# Designing a helical minibinder against ribosomal protein bS16

This site poses the problem of gripping a surface that is largely polar and rich in positive charge. The target is the small ribosomal subunit protein bS16 from Actinomycetota, and it mixes lysines and arginines with tyrosines, prolines and a few aliphatic side chains. A binder has to cover the nonpolar patches without leaving charged or hydrogen-bonding groups buried and unpaired.

Every structure and binding effect described here is a computational prediction, with no measurement behind it.

Target sequence: MSVKLRLTRVGKTKQPHYRIVAADTRSARDGRFLEIVGNYHPQSEPSALTVDNAKVLKWLKQGALPSERVKKLFEISGAWAEFMATKPAKPAKTAK

Starting 66-residue binder: DEDEEEYEGENDEEIEKIIDIIIKIEMAIKRLRKKGGDGETEKIIKALKEALKILKKELDELEEAD

The two are predicted to dock like this:
Amino acid sequence: MSVKLRLTRVGKTKQPHYRIVAADTRSARDGRFLEIVGNYHPQSEPSALTVDNAKVLKWLKQGALPSERVKKLFEISGAWAEFMATKPAKPAKTAK
Amino acid sequence: DEDEEEYEGENDEEIEKIIDIIIKIEMAIKRLRKKGGDGETEKIIKALKEALKILKKELDELEEAD
């Protein structure tokens, strides 16, 4: 299963906001998604960003591919750093 | 509630560009706060927040125009 993490614009003309969703690549045509993992409302003061880090990590570990914009949002929320910390890498003592 | 619908307008590319810039500024602020808030850093953060206000106002105007 190929999964994307993408931003989907929703809301009224004057009040756009975004959902961060995990979607199957095959289902993207229908606008269907597997799970909502966050919300972003850039016009709030301050900007409202809600990211469920546990859900995001679940999808990233399965190989889900975030868009560049979504990756930046994950960096802001801290989910990206947490994912990088969980990567299956050998202890760094053997870097050479 | 059925107020949630996809937005489609002729300014979509410009709106997406402004949102990209907003996200970059928010990331920069977060990195500056992680660095540690001395007086110089706080001045930069304040200037970035002012830029955010301007960009959010411009976003409102683009949405309203189309």

In the starting model, binder helix 2 lies against the target's strand residues Y18 and Y40 and its helical residues R69 to I76. Binder helix 3 meets the target loops around K14 and Q43. Each mutant is made from the incumbent, meaning the best design so far, and compared with it.

## 1. E64W

With E64W, predicted binding holds about level. Binder E64, late in helix 3, packs against target K14 and forms a salt bridge with it. Tryptophan gives up both interactions and only grazes target Q15. That suggests this charge pair is worth little, as is common for exposed salt bridges. The starting design remains the incumbent.

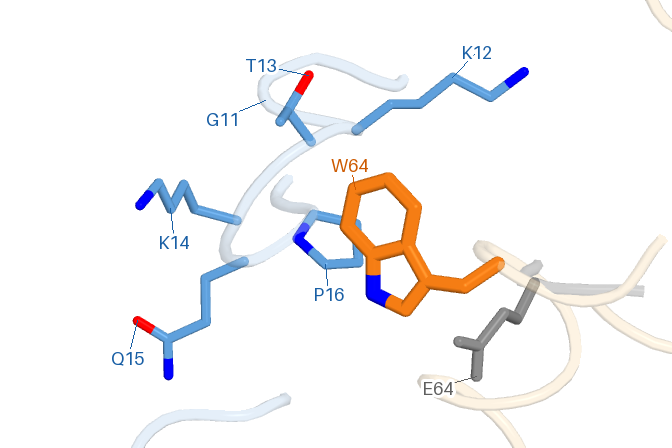
E64W beside target K14 and Q15, with the old binder laid onto the new pose, the old side chain gray, the new one orange and target residues blue. In every panel, a dashed line is a polar contact in that particular model; only those that persist from model to model count as bonds in the text.

## 2. E6A and I23T

Binding-wise, the E6A/I23T mutant is predicted to be impaired. Binder E6, in helix 1, has no steady target contact, while I23, in helix 2, nestles among target Y40, R69, K72 and L73. The mutant cannot be placed on the target with confidence. A smaller, more polar threonine would plausibly fill that nonpolar patch less well, though E6A may contribute too. Neither edit is kept.

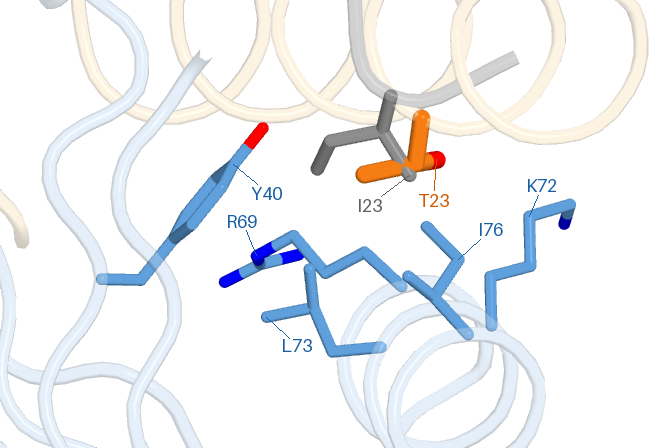
I23T with target Y40, R69, K72, L73 and I76.

## 3. Y7F, D20F and E63F

Judged against the incumbent, Y7F, D20F and E63F together diminish predicted binding. Beforehand, binder Y7 in helix 1 rests on target R9, D20 in helix 2 pairs with target R69, and E63 in helix 3 leans on target P16. Afterward there is no reliable pose to inspect. Removing a hydroxyl and two carboxylates may suit this basic surface poorly, but the effects cannot be separated. All three edits are dropped.

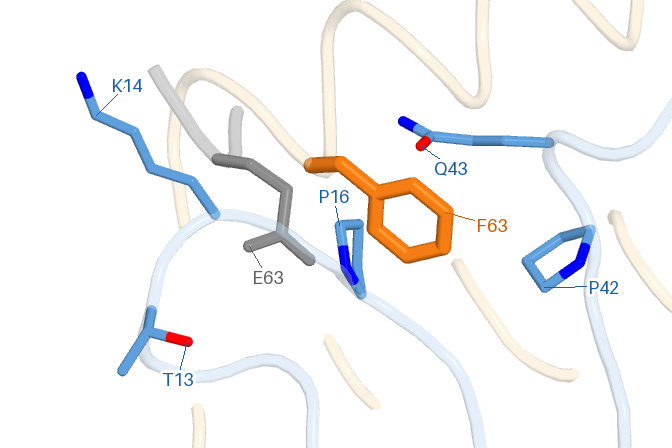
E63F with target K14, P16, P42 and Q43.

## 4. D20Y and K24R

When D20Y and K24R come together, modelled binding worsens. Both sit in binder helix 2, where D20 makes its salt bridge to target R69 and K24 lies against target K72. The mutant's placement is uncertain. Tyrosine removes a complementary charge, while arginine keeps a positive one, so D20Y looks the likelier cause, although this pair cannot establish that. The incumbent stays.

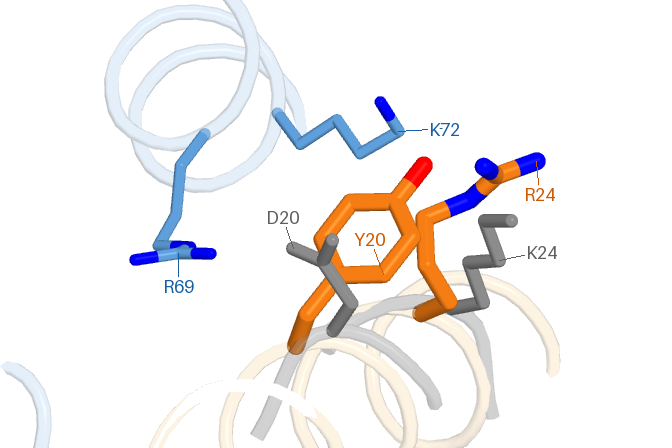
D20Y and K24R near target R69 and K72, with the mutant laid onto the earlier design's pose.

## 5. K56Y and E63W

The K56Y/E63W mutant comes out impaired in predicted binding. Binder K56, in helix 3, hydrogen bonds to the backbone of target P42 and S44 and to S47, packs on Q43, and forms a salt bridge with E45. Binder E63 rests on target P16.

No dependable pose emerges for the mutant. A lysine ammonium group can donate hydrogen bonds in several directions while balancing a negative charge, which tyrosine cannot do. That is a reasonable explanation, but the bulky tryptophan could also matter. Both edits are discarded.

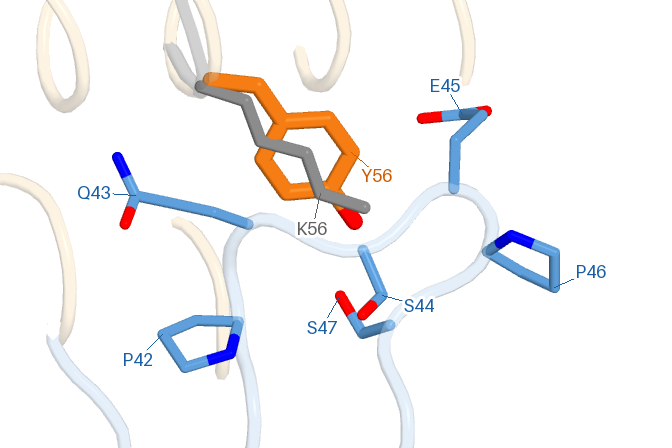
K56Y at the target loop from P42 to S47, with the mutant laid onto the earlier design's pose.

## 6. E63L

E63L makes no real change to predicted binding. The binder's glutamate packs on target P16, and leucine keeps that contact while adding target K14. Apparently this position can do without its charge, yet the extra nonpolar contact brings no clear benefit. The incumbent keeps E63.

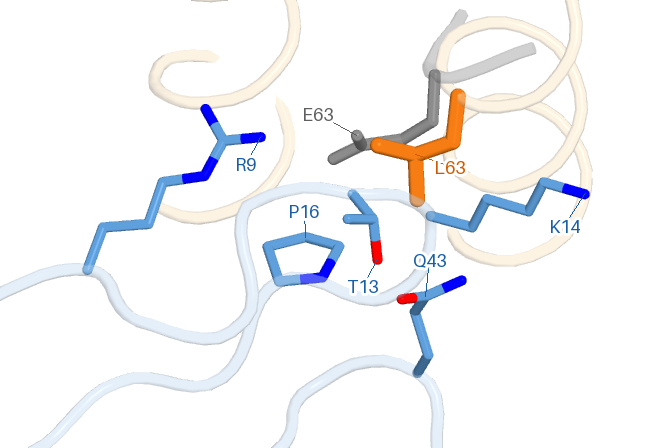
E63L with target R9, K14, P16 and Q43.

## 7. K53L and K56F

With K53L and K56F, computed binding worsens. Both are in binder helix 3, but K53 has no steady partner on the target, whereas K56 holds the polar network in the target's P42 to S47 loop. The mutant finds no convincing pose. Phenylalanine offers neither a charge nor a hydrogen-bond donor, and this result echoes the K56Y mutant. The lysine probably matters, though both replacements come with another edit. Neither K53L nor K56F is retained.

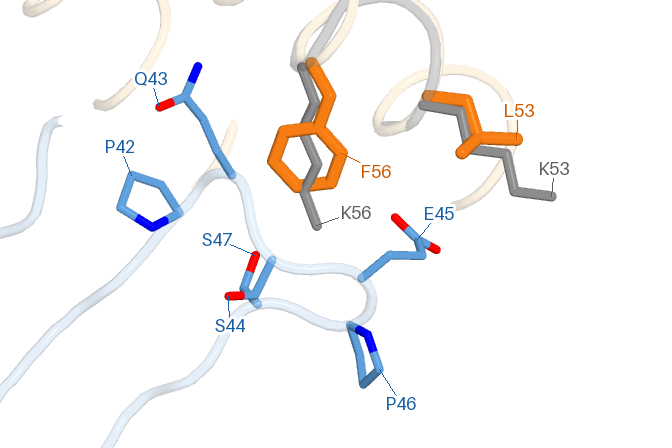
K56F and K53L with target residues P42 to S47, the mutant laid onto the earlier design's pose.

## 8. D20Y

On its own, D20Y leaves predicted binding impaired. The binder's aspartate pairs with target R69, and with tyrosine there the complex is no longer modelled with confidence. This edit is therefore enough to do harm without K24R, and it agrees with the mutant containing D20F. The site seems to favor a compact acid, although lost charge and added bulk cannot be told apart. D20 stays.

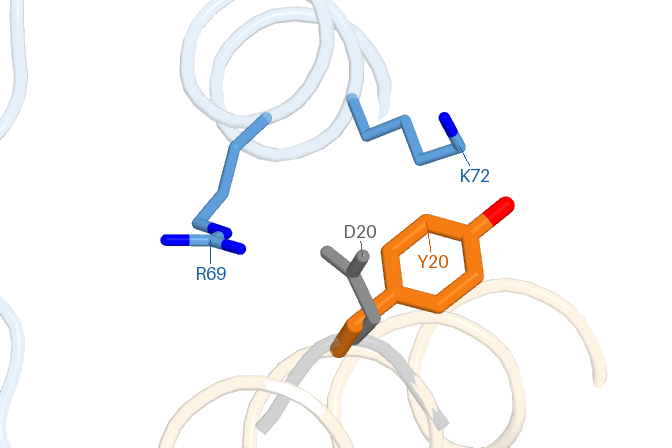
D20Y near target R69 and K72, with the mutant laid onto the earlier design's pose.

## 9. M27L

Compared with the incumbent, M27L confers improved predicted binding. In binder helix 2, methionine packs on target K72 and I76, and leucine keeps both while also reaching E75. Elsewhere, binder E64 stops packing on target K14.

Leucine is branched, less flexible than methionine and comfortable in a helix. It may fit better against the isoleucine and the carbon stems of the two charged residues. M27L is carried forward.

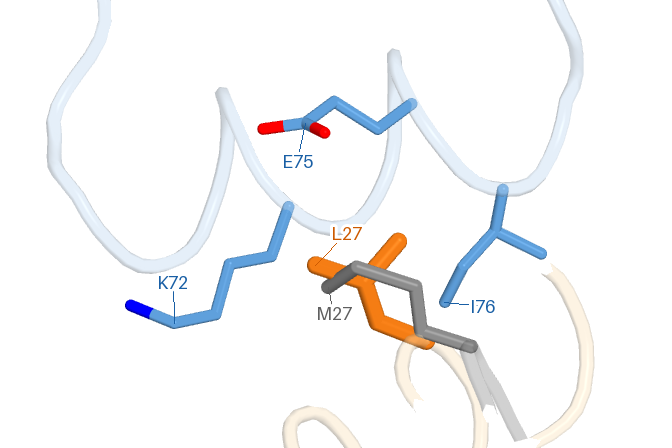
M27L with target K72, E75 and I76.

## 10. D66Q

For D66Q, the prediction is that binding improves. Binder D66, the last residue of the chain, makes a backbone hydrogen bond to target K14, while glutamine has no steady target contact. The contacts do not explain the gain. D66Q joins M27L in the incumbent.

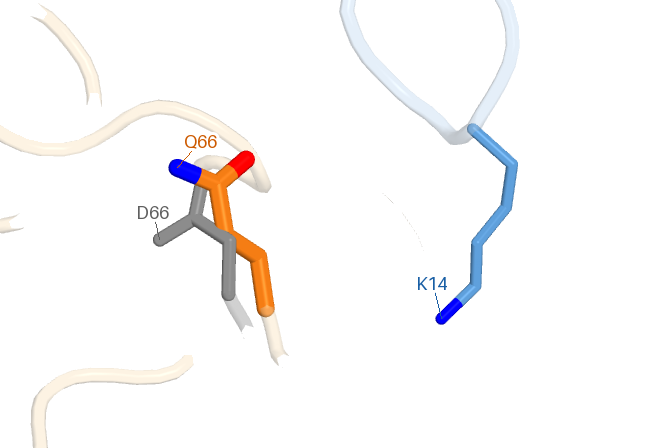
D66Q with target K14.

## 11. A51I

Binding-wise, A51I is predicted to leave things about unchanged. Neither alanine nor isoleucine at this position in binder helix 3 makes steady contact with the target. Binder E63 picks up packing on target K14, to no evident advantage. The added bulk seems too far from the target to help, and the edit is not kept.

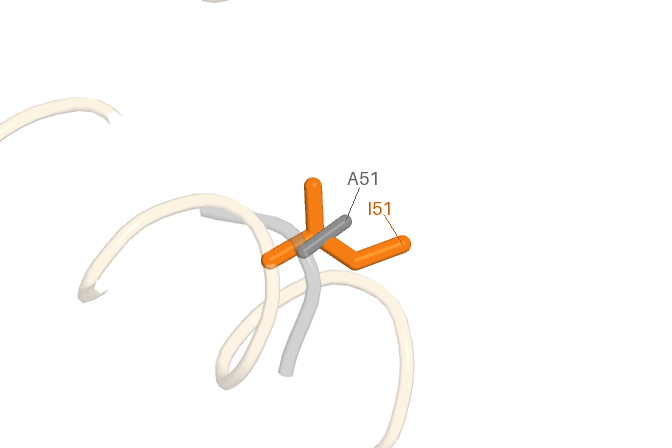
A51I, with no target residue close enough to be drawn.

## 12. E63V

Set against the incumbent, E63V confers essentially the same predicted binding. Like leucine, valine keeps the glutamate's contact with target P16 and adds K14. Binder I15 also comes to rest on target P16. Both aliphatic replacements thus add contacts without a clear gain, which suggests a tolerant spot at the edge of the interface. E63 remains.

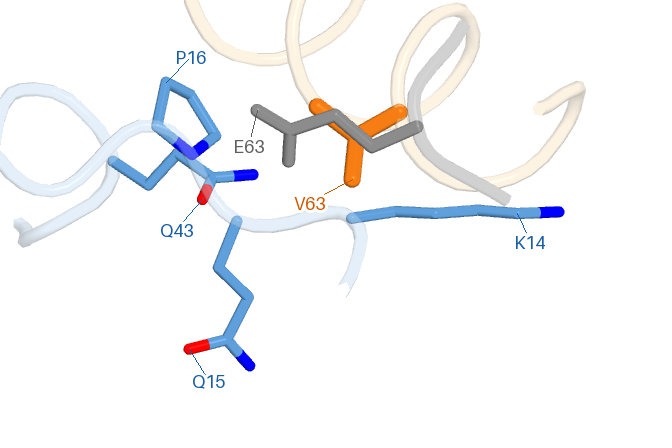
E63V with target K14, Q15, P16 and Q43.

## 13. D12N and E63R

With D12N and E63R, predicted binding worsens sharply. In the incumbent, binder D12 in helix 2 forms a salt bridge with target R9, and binder E63 packs on target P16. The mutant has no trustworthy pose. It loses two negative charges and puts a positive one near target R9 and K14, so repulsion is a plausible cause, but neither edit is isolated. Both are dropped.

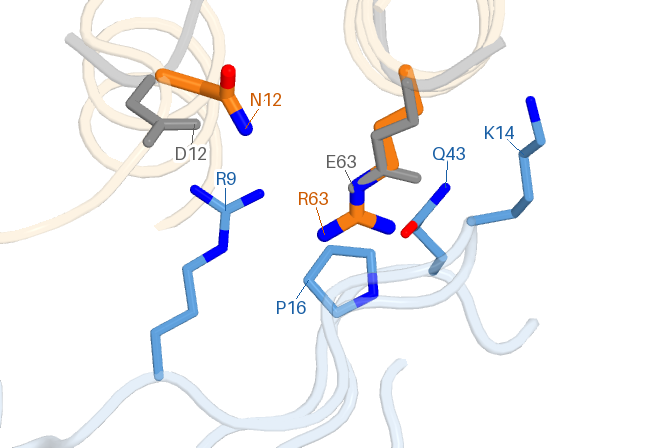
E63R and D12N with target R9, K14, P16 and Q43, the mutant laid onto the earlier design's pose.

## 14. I23S and E63Y

The I23S/E63Y mutant is severely impaired in predicted binding. Binder I23 packs on target Y40, K72 and L73, and serine retains only K72. Binder I19 also loses target P42, and binder L27 loses target K72. Meanwhile the new Y63 keeps target P16, adds Q43 and hydrogen bonds to Y18.

As with I23T, a small polar residue probably leaves the central patch underfilled. The tyrosine could also be shifting the binder, so blame is not certain. The incumbent is unchanged.

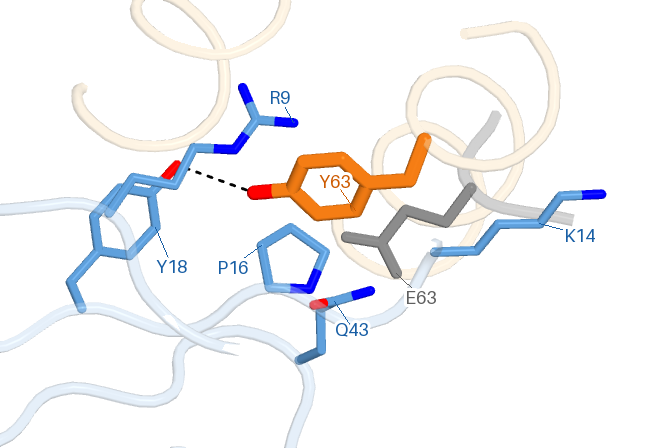
E63Y with target P16, Y18 and Q43.

## 15. D12A, I19L and L59M

Measured against the incumbent in the model, D12A, I19L and L59M together confer improved predicted binding. Alanine at binder position 12 gives up the salt bridge to target R9 and has no steady contact. In helix 2, binder L19 covers target Y18 and P42, just as isoleucine does. In helix 3, binder M59 keeps the leucine's contact with target Q43 and extends to Y18.

Better coverage of target Y18 may be the reason, but no single edit can take the credit. The D12 salt bridge is evidently dispensable in this combination, so its loss alone is an unlikely explanation for mutant 13. All three edits are carried forward.

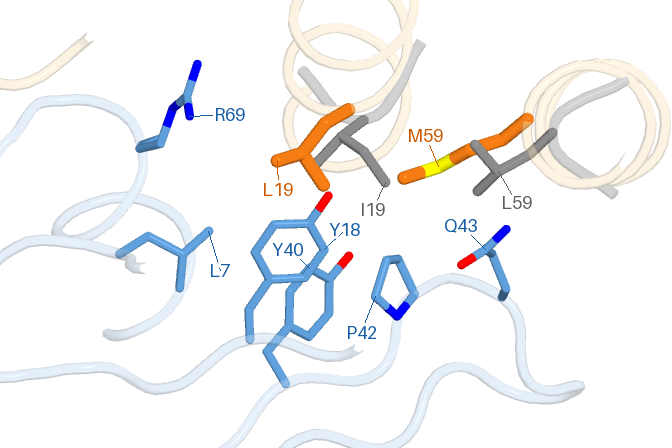
I19L and L59M with target Y18, Y40, P42 and Q43.

## 16. E2P and E26D

With E2P and E26D, modelled binding improves. Binder position 2, in helix 1, has no steady target contact before or after. In helix 2, binder D26 hydrogen bonds to target Y40 and S47, as the glutamate does. Binder K56 regains the salt bridge to target E45 seen in the starting model, while binder K30 stops packing on target I76.

The shorter acid may hold the same bonds with less flexibility, but a contribution from the proline cannot be excluded. Both edits are kept.

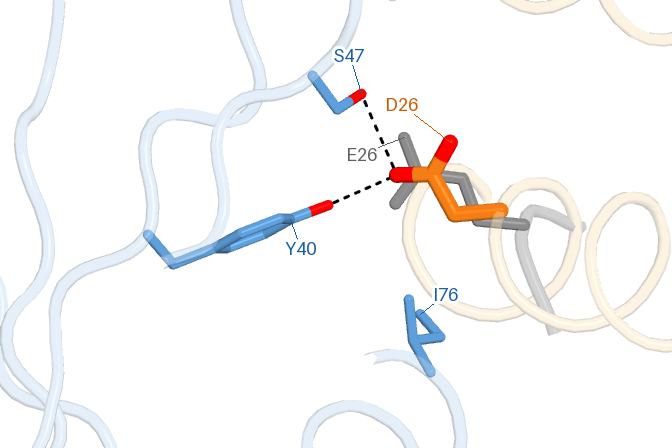
E26D with target Y40, S47 and I76.

## What this target wants from a binder

The best design overall carries E2P, D12A, I19L, E26D, M27L, L59M and D66Q. Its predicted binding is far better than that of the start, and its interface is modelled with confidence.

Final sequence: DPDEEEYEGENAEEIEKILDIIIKIDLAIKRLRKKGGDGETEKIIKALKEALKILKKEMDELEEAQ

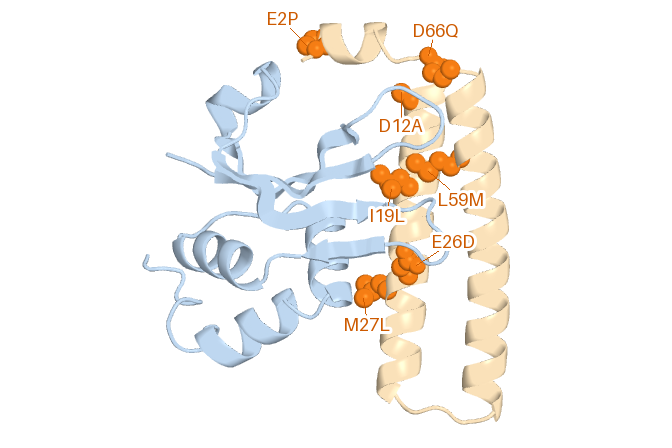
The final complex, with the target pale blue, the binder pale orange and side chains that differ from the start as orange spheres.

The predictions favor an aliphatic stripe along binder helix 2, with L19 on target Y18 and P42, I23 on target Y40, K72 and L73, and L27 on target K72, E75 and I76. From helix 3, binder M59 helps cover target Y18. Of these positions, only 27 has a gain traced to a single edit.

Around that stripe, they favor closely matched polar groups. Binder E16 and D20 pair with target R69, D26 bonds to target Y40 and S47, and K56 engages the target's P42 to S47 loop. The untested binder residues K30, R31 and D60 add polar contacts to target I76 backbone, E75 and Q43, respectively.

The end of helix 3 looks more forgiving. Binder E63 pairs with target R9 in the final model, but earlier designs tolerate leucine or valine there, and tryptophan at 64, without gain.

The clearest thing to avoid is tyrosine at binder position 20. On evidence from combined edits only, the predictions also disfavor small polar residues at 23, aromatics at 56, and arginine or aromatics at 63.